Mutating an Antibody Fv Against a Hungatella Isochorismatase Family Protein

Target, an isochorismatase family protein from Hungatella: MIRRICCAFSDPGLLELLHQHSVTEIEIIGTDGCCCVASSAVDACKSGFHVTLPCEFIGVRNMAKFKERKKKLAEDGITIL

Starting Fv, with heavy (HC) and light (LC) chains each numbered sequentially: VH: QVQLQESGPGLVAPSQSLSITCTVSGFSLTHEIVNWVRQPPGKGLEWLGMIVSERYIRYNSALKSRLSISKDNSKSQVFLKMNSLHTDDTARYYCARGDHKGLDYWGQGTTVTVSS VL: DIVLTQSPASLSASVGETVTITCRASGNNIVDLAWYQQKQGKSPQLLVYYYDDLADGVPSRFSGSGSGTQYSLKINSLQPDDFGSYYCQHTSGPYTFGGGTKLEIK

Structure prediction before any mutation:
């Protein structure tokens, strides 16, 4: 199951609820790509989800910082689109 | 060695359907994203779509109603189907591997002519 | 959707010159922007990704830059092999290509 969540509304209880509803894949969107979005992606990946970041829906303030963060996120197995 | 190769029908009549096969080697189709791009004669490049997984496919919004992309991981093949062909669909069709870091390997392309 | 406007549409230059090709985006802060070279009768080849990172094997006389809505490909000391068409692309949705720039020998 794929679910799209906004990092501005993410909390620890949400990941557990998604597990209980048999969600295995999530998309994370929002602002900022270097902060809330990236942290949420790492946490979800560690919790056993397959994580996708659709950059079309991700706000970025610092271009250079975000491109370096994306390289690290991809190394962690996060799919970046 | 990464390779992609397109195989298509060459000539197709208007209103019919186009089917092109991309055969890949040198990488895992289960782990990599394959894109379709076309180029009308003398014109620029037009992105058609990509397949991330059998359940995650993106299409060019202007062409979405006519396009279908699928793959068979065991055969290392990606398929493009386009319905309701017009003469404007005459182009060289490419498959290419890549994601947000761009399309790093391209096939040589296959020419499809839509003509009566 | 993000529209990419390339300029100029065509450009004539001599070997040894430095040229700059531009790509203007309708959106802001486009990290996932790539540049491609396509020689006559050949498939495109990736030159630049992430707006300013060179792809493997690309000579350092090529460079990408950009911020906000303005992105550029610069080619220093043009070589005979550099003539052809150049395209920018947004490489994360909507994946659109710019209209292209044809670089011709003067």
């Amino acid at each position: 199951m794929i679910r799209r969540i906004c990092c501005a509304f993410s909390d620890p209880g949400l990941l557990e609820l998604l597990h209980q509803h048999s969600v295995t894949e999530i998309e994370i969107i929002g602002t900022d790509g270097c902060c809330c979005v990236a942290s949420s992606a790492v946490d979800a990946c560690k919790s056993g989800f397959h994580v996708t970041l659709p950059c079309e829906f991700i706000g970025v303030r610092n271009m250079a910082k975000f491109k370096e963060r994306k390289k690290k996120l991809a190394e962690d197995g996060i799919t970046i689109l | 060695q990464v390779q992609l190769q397109e195989s298509g029908p060459g000539l197709v009549a208007p209103s019919q359907s186009l089917s092109i096969t991309c055969t890949v080697s040198g990488f895992s189709l289960t782990h990599e994203i394959v894109n379709w791009v076309r180029q009308p004669p003398g014109k620029g490049l037009e992105w058609l779509g990509m397949i991330v997984s059998e359940r995650y496919i993106r299409y060019n919004s202007a062409l979405k109603s006519r396009l279908s992309i699928s793959k068979d991981n065991s055969k290392s093949q990606v398929f493009l189907k386009m319905n309701s062909l017009h003469t404007d669909d005459t182009a060289r069709y490419y498959c290419a591997r890549g994601d947000h870091k761009g399309l790093d390997y391209w096939g040589q392309g296959t020419t499809v002519t839509v003509s009566s | 959707d993000i529209v990419l406007t390339q300029s100029p549409a065509s450009l004539s230059a001599s070997v040894g010159e430095t040229v700059t090709i531009t790509c203007r985006a309708s959106g802001n802060n486009i990290v996932d922007l790539a540049w491609y070279q396509q020689k006559q009768g050949k498939s495109p080849q990736l030159l630049v990704y992430y707006y300013d990172d060179l792809a493997d094997g690309v000579p350092s006389r090529f460079s990408g830059s950009g911020s906000g809505t303005q992105y550029s490909l610069k080619i220093n000391s043009l070589q005979p092999d550099d003539f052809g068409s150049y395209y920018c692309q947004h490489t994360s949705g909507p994946y659109t290509f710019g209209g292209g720039t044809k670089l011709e020998i003067k």

All structures and binding effects were computed from modelled interfaces, not measured.

1. The binder bearing HC V52H was predicted to engage the target about as tightly as the parent sequence, here the starting Fv. In CDR-H2, Val52 had packed against target Leu81, which the more polar histidine only grazed. HC Arg55 gained a contact with target Ile2, perhaps offsetting the loss. Valine was retained.

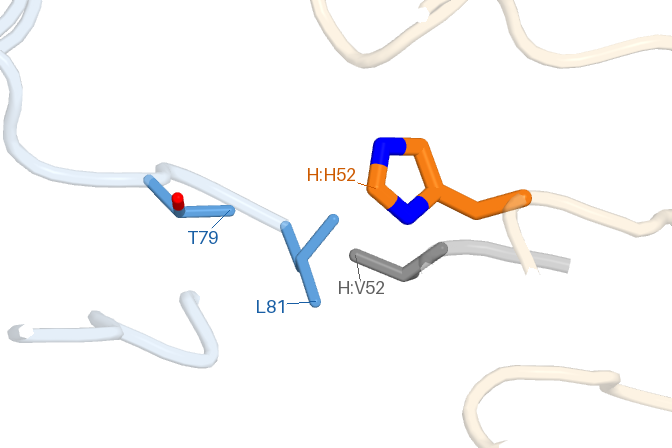
HC V52H near target Thr79 and Leu81, with the old side chain gray, the new one orange and target residues blue. Throughout, dashed lines are the polar contacts of just the one model drawn; a bond that most other predictions lack is treated as absent in the text.

2. Introducing HC I33F left predicted binding steady. In CDR-H1, the larger phenylalanine packed against target Leu81, which isoleucine had scarcely reached, but HC Tyr56 lost its contact with target Thr52. The mutation was not kept.

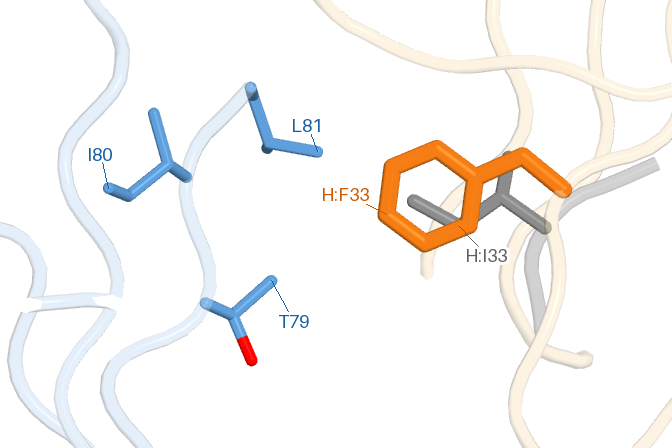
HC I33F near target Thr79, Ile80 and Leu81.

3. In our computational screen, HC H100L + LC D32W was predicted to weaken binding. His100 of CDR-H3 had rested against target Ile80, and Asp32 of CDR-L1 had formed a salt bridge with target Lys70. The variant could not be placed reliably and was dropped. Trading a charge partner for a bulky ring may have been costly, but the mutations were not tested separately.

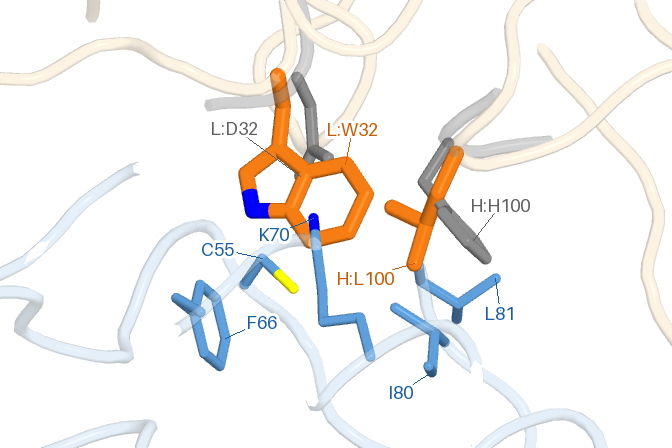
HC H100L + LC D32W laid onto the earlier pose, near target Lys70, Ile80 and Leu81.

4. HC I33M seemed to help binding in the model. The flexible, hydrophobic methionine packed against target Leu81, and the pose shifted. HC His31 now hydrogen-bonded to target Glu25 and lay against it and target His50. Meanwhile, HC Arg55 lost its salt bridge to Glu25, and HC Tyr56 left target Glu27. Since phenylalanine had also reached Leu81, the benefit probably involved this wider rearrangement. The variant became the parent sequence.

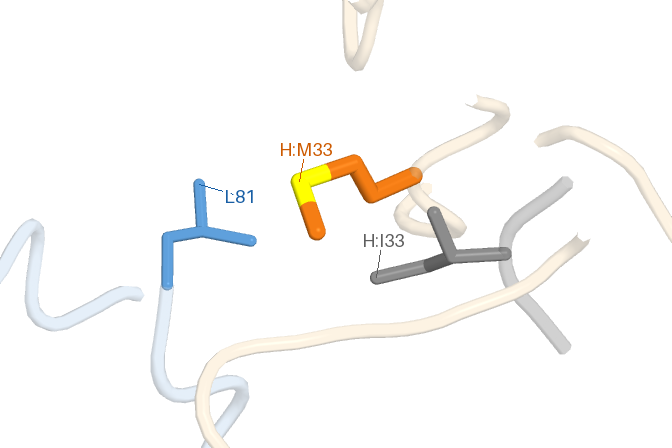
HC I33M near target Leu81.

5. The binder bearing LC Y50P was predicted to engage the target less tightly than the parent sequence. Tyr50 of CDR-L2 had lain against Lys67, Lys70 and Lys71 of a target helix, with a backbone hydrogen bond to Lys67. No dependable pose emerged with proline, which offers no aromatic face to the long lysine side chains and may also have distorted the loop. Tyrosine stayed.

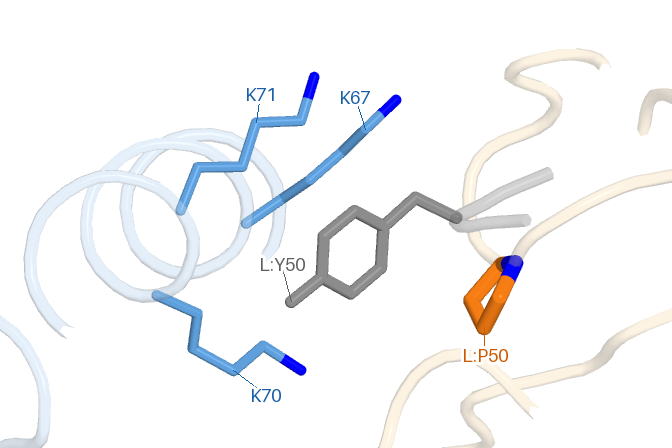
LC Y50P near target Lys67, Lys70 and Lys71.

6. With LC Y51R, we saw steady predicted binding. This neighboring tyrosine had only brushed target Lys67, and arginine made no lasting contact, so there was apparently little to lose. The parent sequence was unchanged.

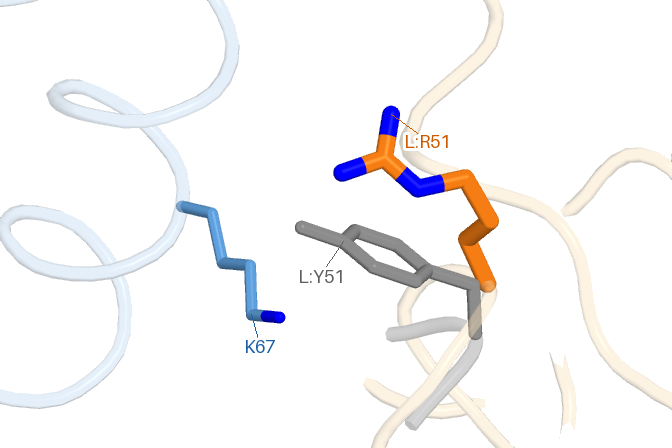
LC Y51R near target Lys67.

7. Our screen predicted that HC R58H would weaken binding. Arg58 of CDR-H2 had formed a salt bridge with target Glu56, despite lying near the like-charged target Arg4. Histidine, shorter and mostly neutral, held no stable contact. The pose shifted, returning HC Tyr56 to target Glu27 and Thr52 but parting HC His31 from target Glu25 and His50. The salt bridge probably helped anchor the pose, and arginine was retained.

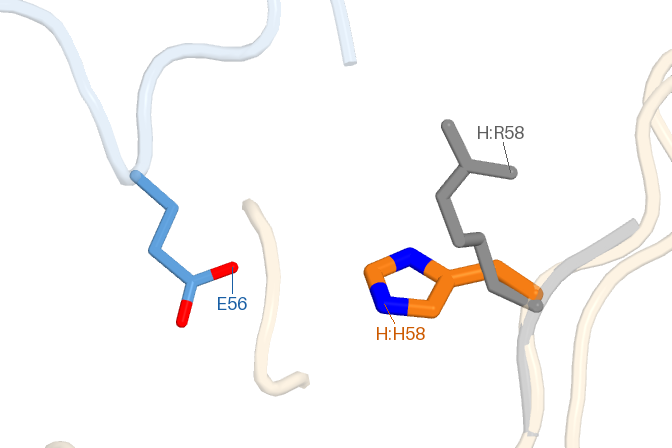
HC R58H near target Glu56, with the old binder laid onto the new pose.

8. LC D52A seemed not to matter for predicted binding. Alanine gave up the CDR-L2 aspartate's salt bridge to target Lys67, and the backbone hydrogen bond from LC Tyr50 also disappeared. LC Asp53, which had paired with the same lysine in the starting Fv, may have made Asp52 dispensable. The mutation was not adopted.

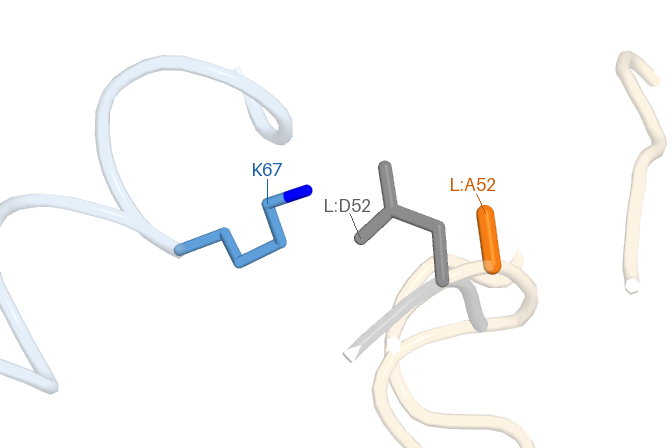
LC D52A near target Lys67.

9. The binder bearing LC V31W + S92V was predicted to engage the target more tightly than the parent sequence. In CDR-L1, Val31 had no stable contact in the current pose, whereas tryptophan reached target Met63. In CDR-L3, Ser92 had skimmed target Cys55, whereas valine packed against both Cys55 and Glu56. The added nonpolar contact plausibly outweighed the loss of the LC Tyr50 backbone hydrogen bond, though neither mutation could be credited alone. Both were carried forward.

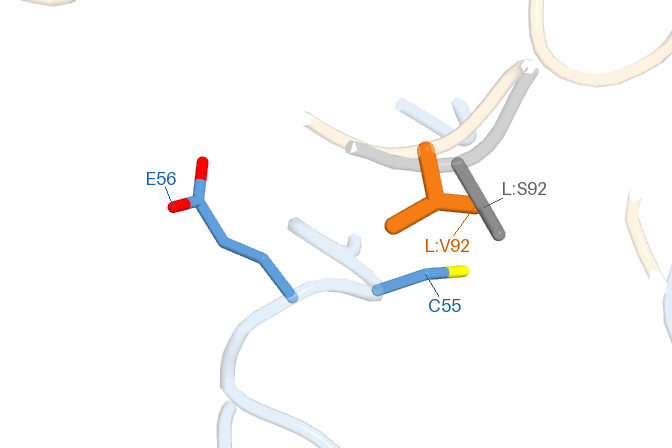
LC S92V near target Cys55 and Glu56.

10. Introducing HC H100N gave tighter predicted binding. Asparagine preserved histidine's packing and backbone-to-backbone hydrogen bond with target Ile80, and added a hydrogen bond to target Lys70 and packing against target Leu81. Its compact amide, a good acceptor for lysine, apparently suited this partly polar site. This variant became the parent sequence.

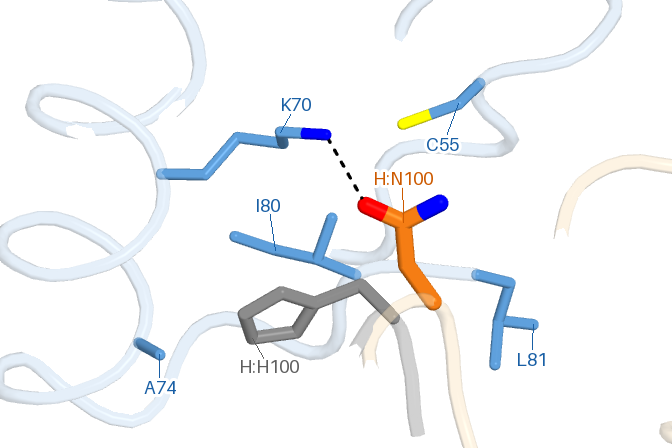
HC H100N near target Lys70, Ile80 and Leu81.

11. In the screen, LC N29D was predicted to leave binding about the same. Asn29 of CDR-L1 made only glancing contact with target Met63, and aspartate found no stable partner for its charge. Asparagine stayed.

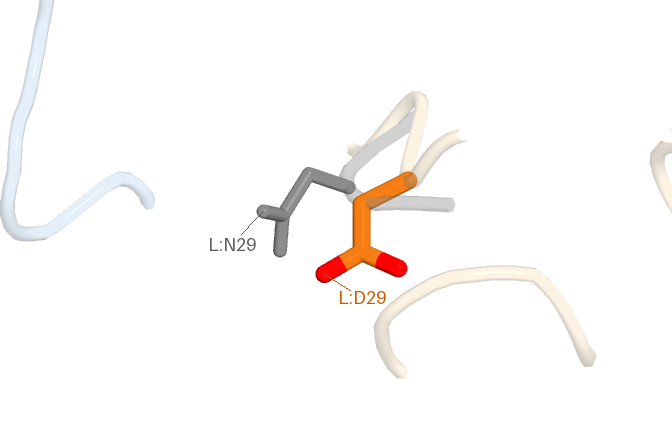
LC N29D, with no target residue close enough to be drawn.

12. LC Y51H + D52Y seemed to hurt binding severely in the model and was discarded. Tyr51 now packed against target Lys67, and Asp52 formed a salt bridge with it; histidine lost touch, and the new tyrosine hardly reached the lysine. Each position had tolerated a different single mutation in an earlier parent sequence. Losing both contacts together, or accommodating a bulky residue at 52, may therefore have caused the drop.

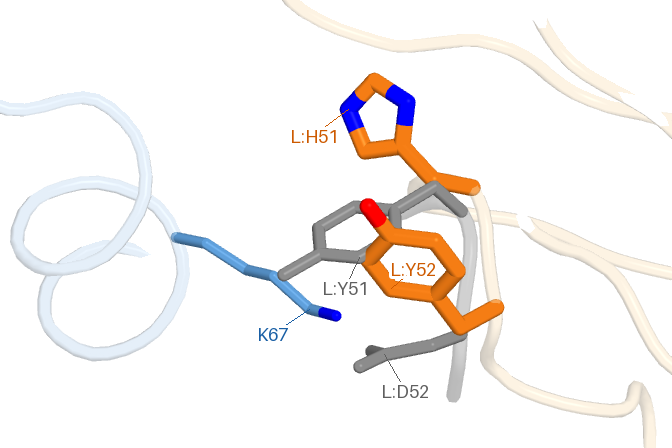
LC Y51H + D52Y near target Lys67.

13. The binder bearing LC A55E was predicted to hold the target about as tightly as the parent sequence. Neither residue at this CDR-L2 position made lasting contact, so the added charge apparently went unused. HC Arg55 picked up a contact with target Ile2, but the mutation was not kept.

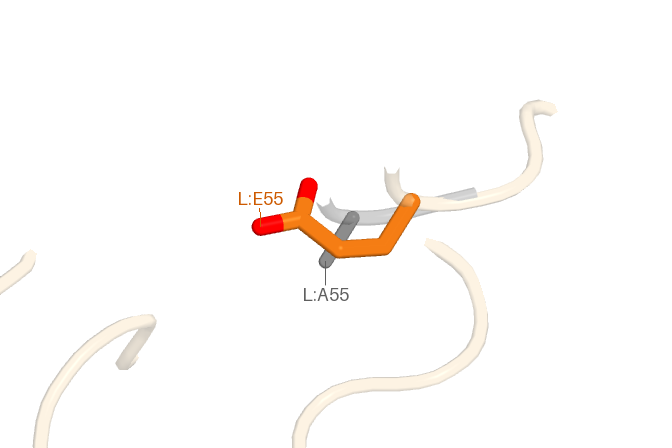
LC A55E, with no target residue close enough to be drawn.

14. On introducing the reversion HC M33I, we saw steady predicted binding. Isoleucine only grazed target Thr79 and Leu81, and HC His31 lost its hydrogen bond to target Glu25. HC Tyr56, however, exchanged target Pro54 for Ile2 and Glu27, hydrogen-bonding to the latter. Methionine was retained, although its earlier advantage seemed to depend on the surrounding sequence.

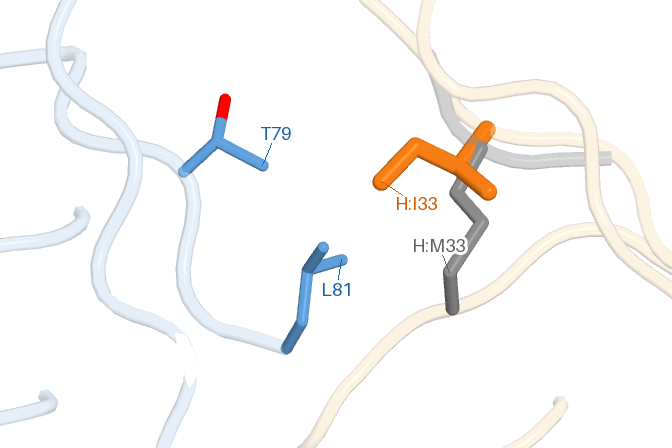
HC M33I near target Thr79 and Leu81, with the old binder laid onto the new pose.

15. Our screen predicted little change in binding for HC M33V + LC W31G. The smaller residues surrendered methionine's packing on target Leu81 and tryptophan's on target Met63 and Ala64. HC His31 again lost its hydrogen bond, while HC Met50 reached Leu81 and HC Tyr56 moved from target Pro54 to Glu27. These contacts may have compensated, though they did not explain why the tryptophan was spared so easily. The parent sequence stood.

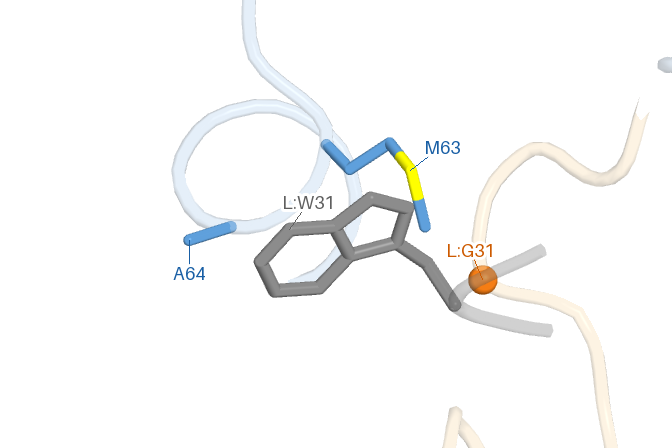
LC W31G near target Met63 and Ala64.

The best design was variant 10, carrying HC I33M + H100N and LC V31W + S92V. It was predicted to bind far better than the starting Fv, with moderate confidence in the modelled interface.

Final sequence: VH: QVQLQESGPGLVAPSQSLSITCTVSGFSLTHEMVNWVRQPPGKGLEWLGMIVSERYIRYNSALKSRLSISKDNSKSQVFLKMNSLHTDDTARYYCARGDNKGLDYWGQGTTVTVSS VL: DIVLTQSPASLSASVGETVTITCRASGNNIWDLAWYQQKQGKSPQLLVYYYDDLADGVPSRFSGSGSGTQYSLKINSLQPDDFGSYYCQHTVGPYTFGGGTKLEIK

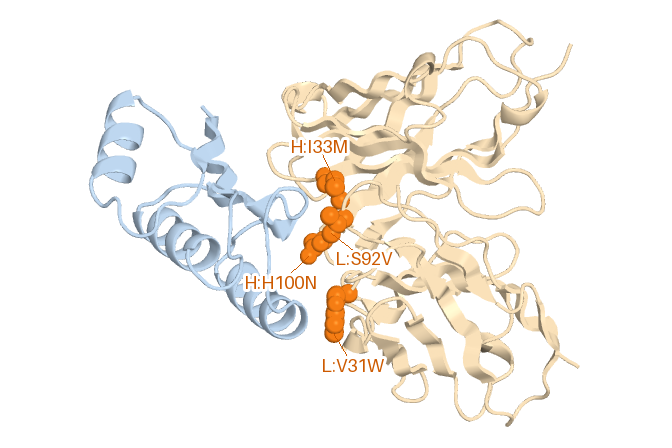
The final complex, with the target pale blue, the binder pale orange and side chains differing from the start as orange spheres.

Overall, the predictions favored a small polar residue at HC 100, bridging target Lys70 and the Ile80 backbone, with hydrophobic residues at HC 33 and 52 around target Leu81. Target Glu56 was best met by HC Arg58. The target's lysine-rich helix suited an aromatic ring at LC 50, flanked by aspartates at LC 32, 52 and 53. Nonpolar LC Val92 and Trp31, against target Cys55 and Met63, were favored as a pair, although Trp31 and HC Met33 later appeared replaceable. The predictions argued against proline at LC 50, shortening HC Arg58 to histidine, combining HC Leu100 with LC Trp32, and especially pairing LC His51 with Tyr52. New charges without a target partner brought no predicted gain.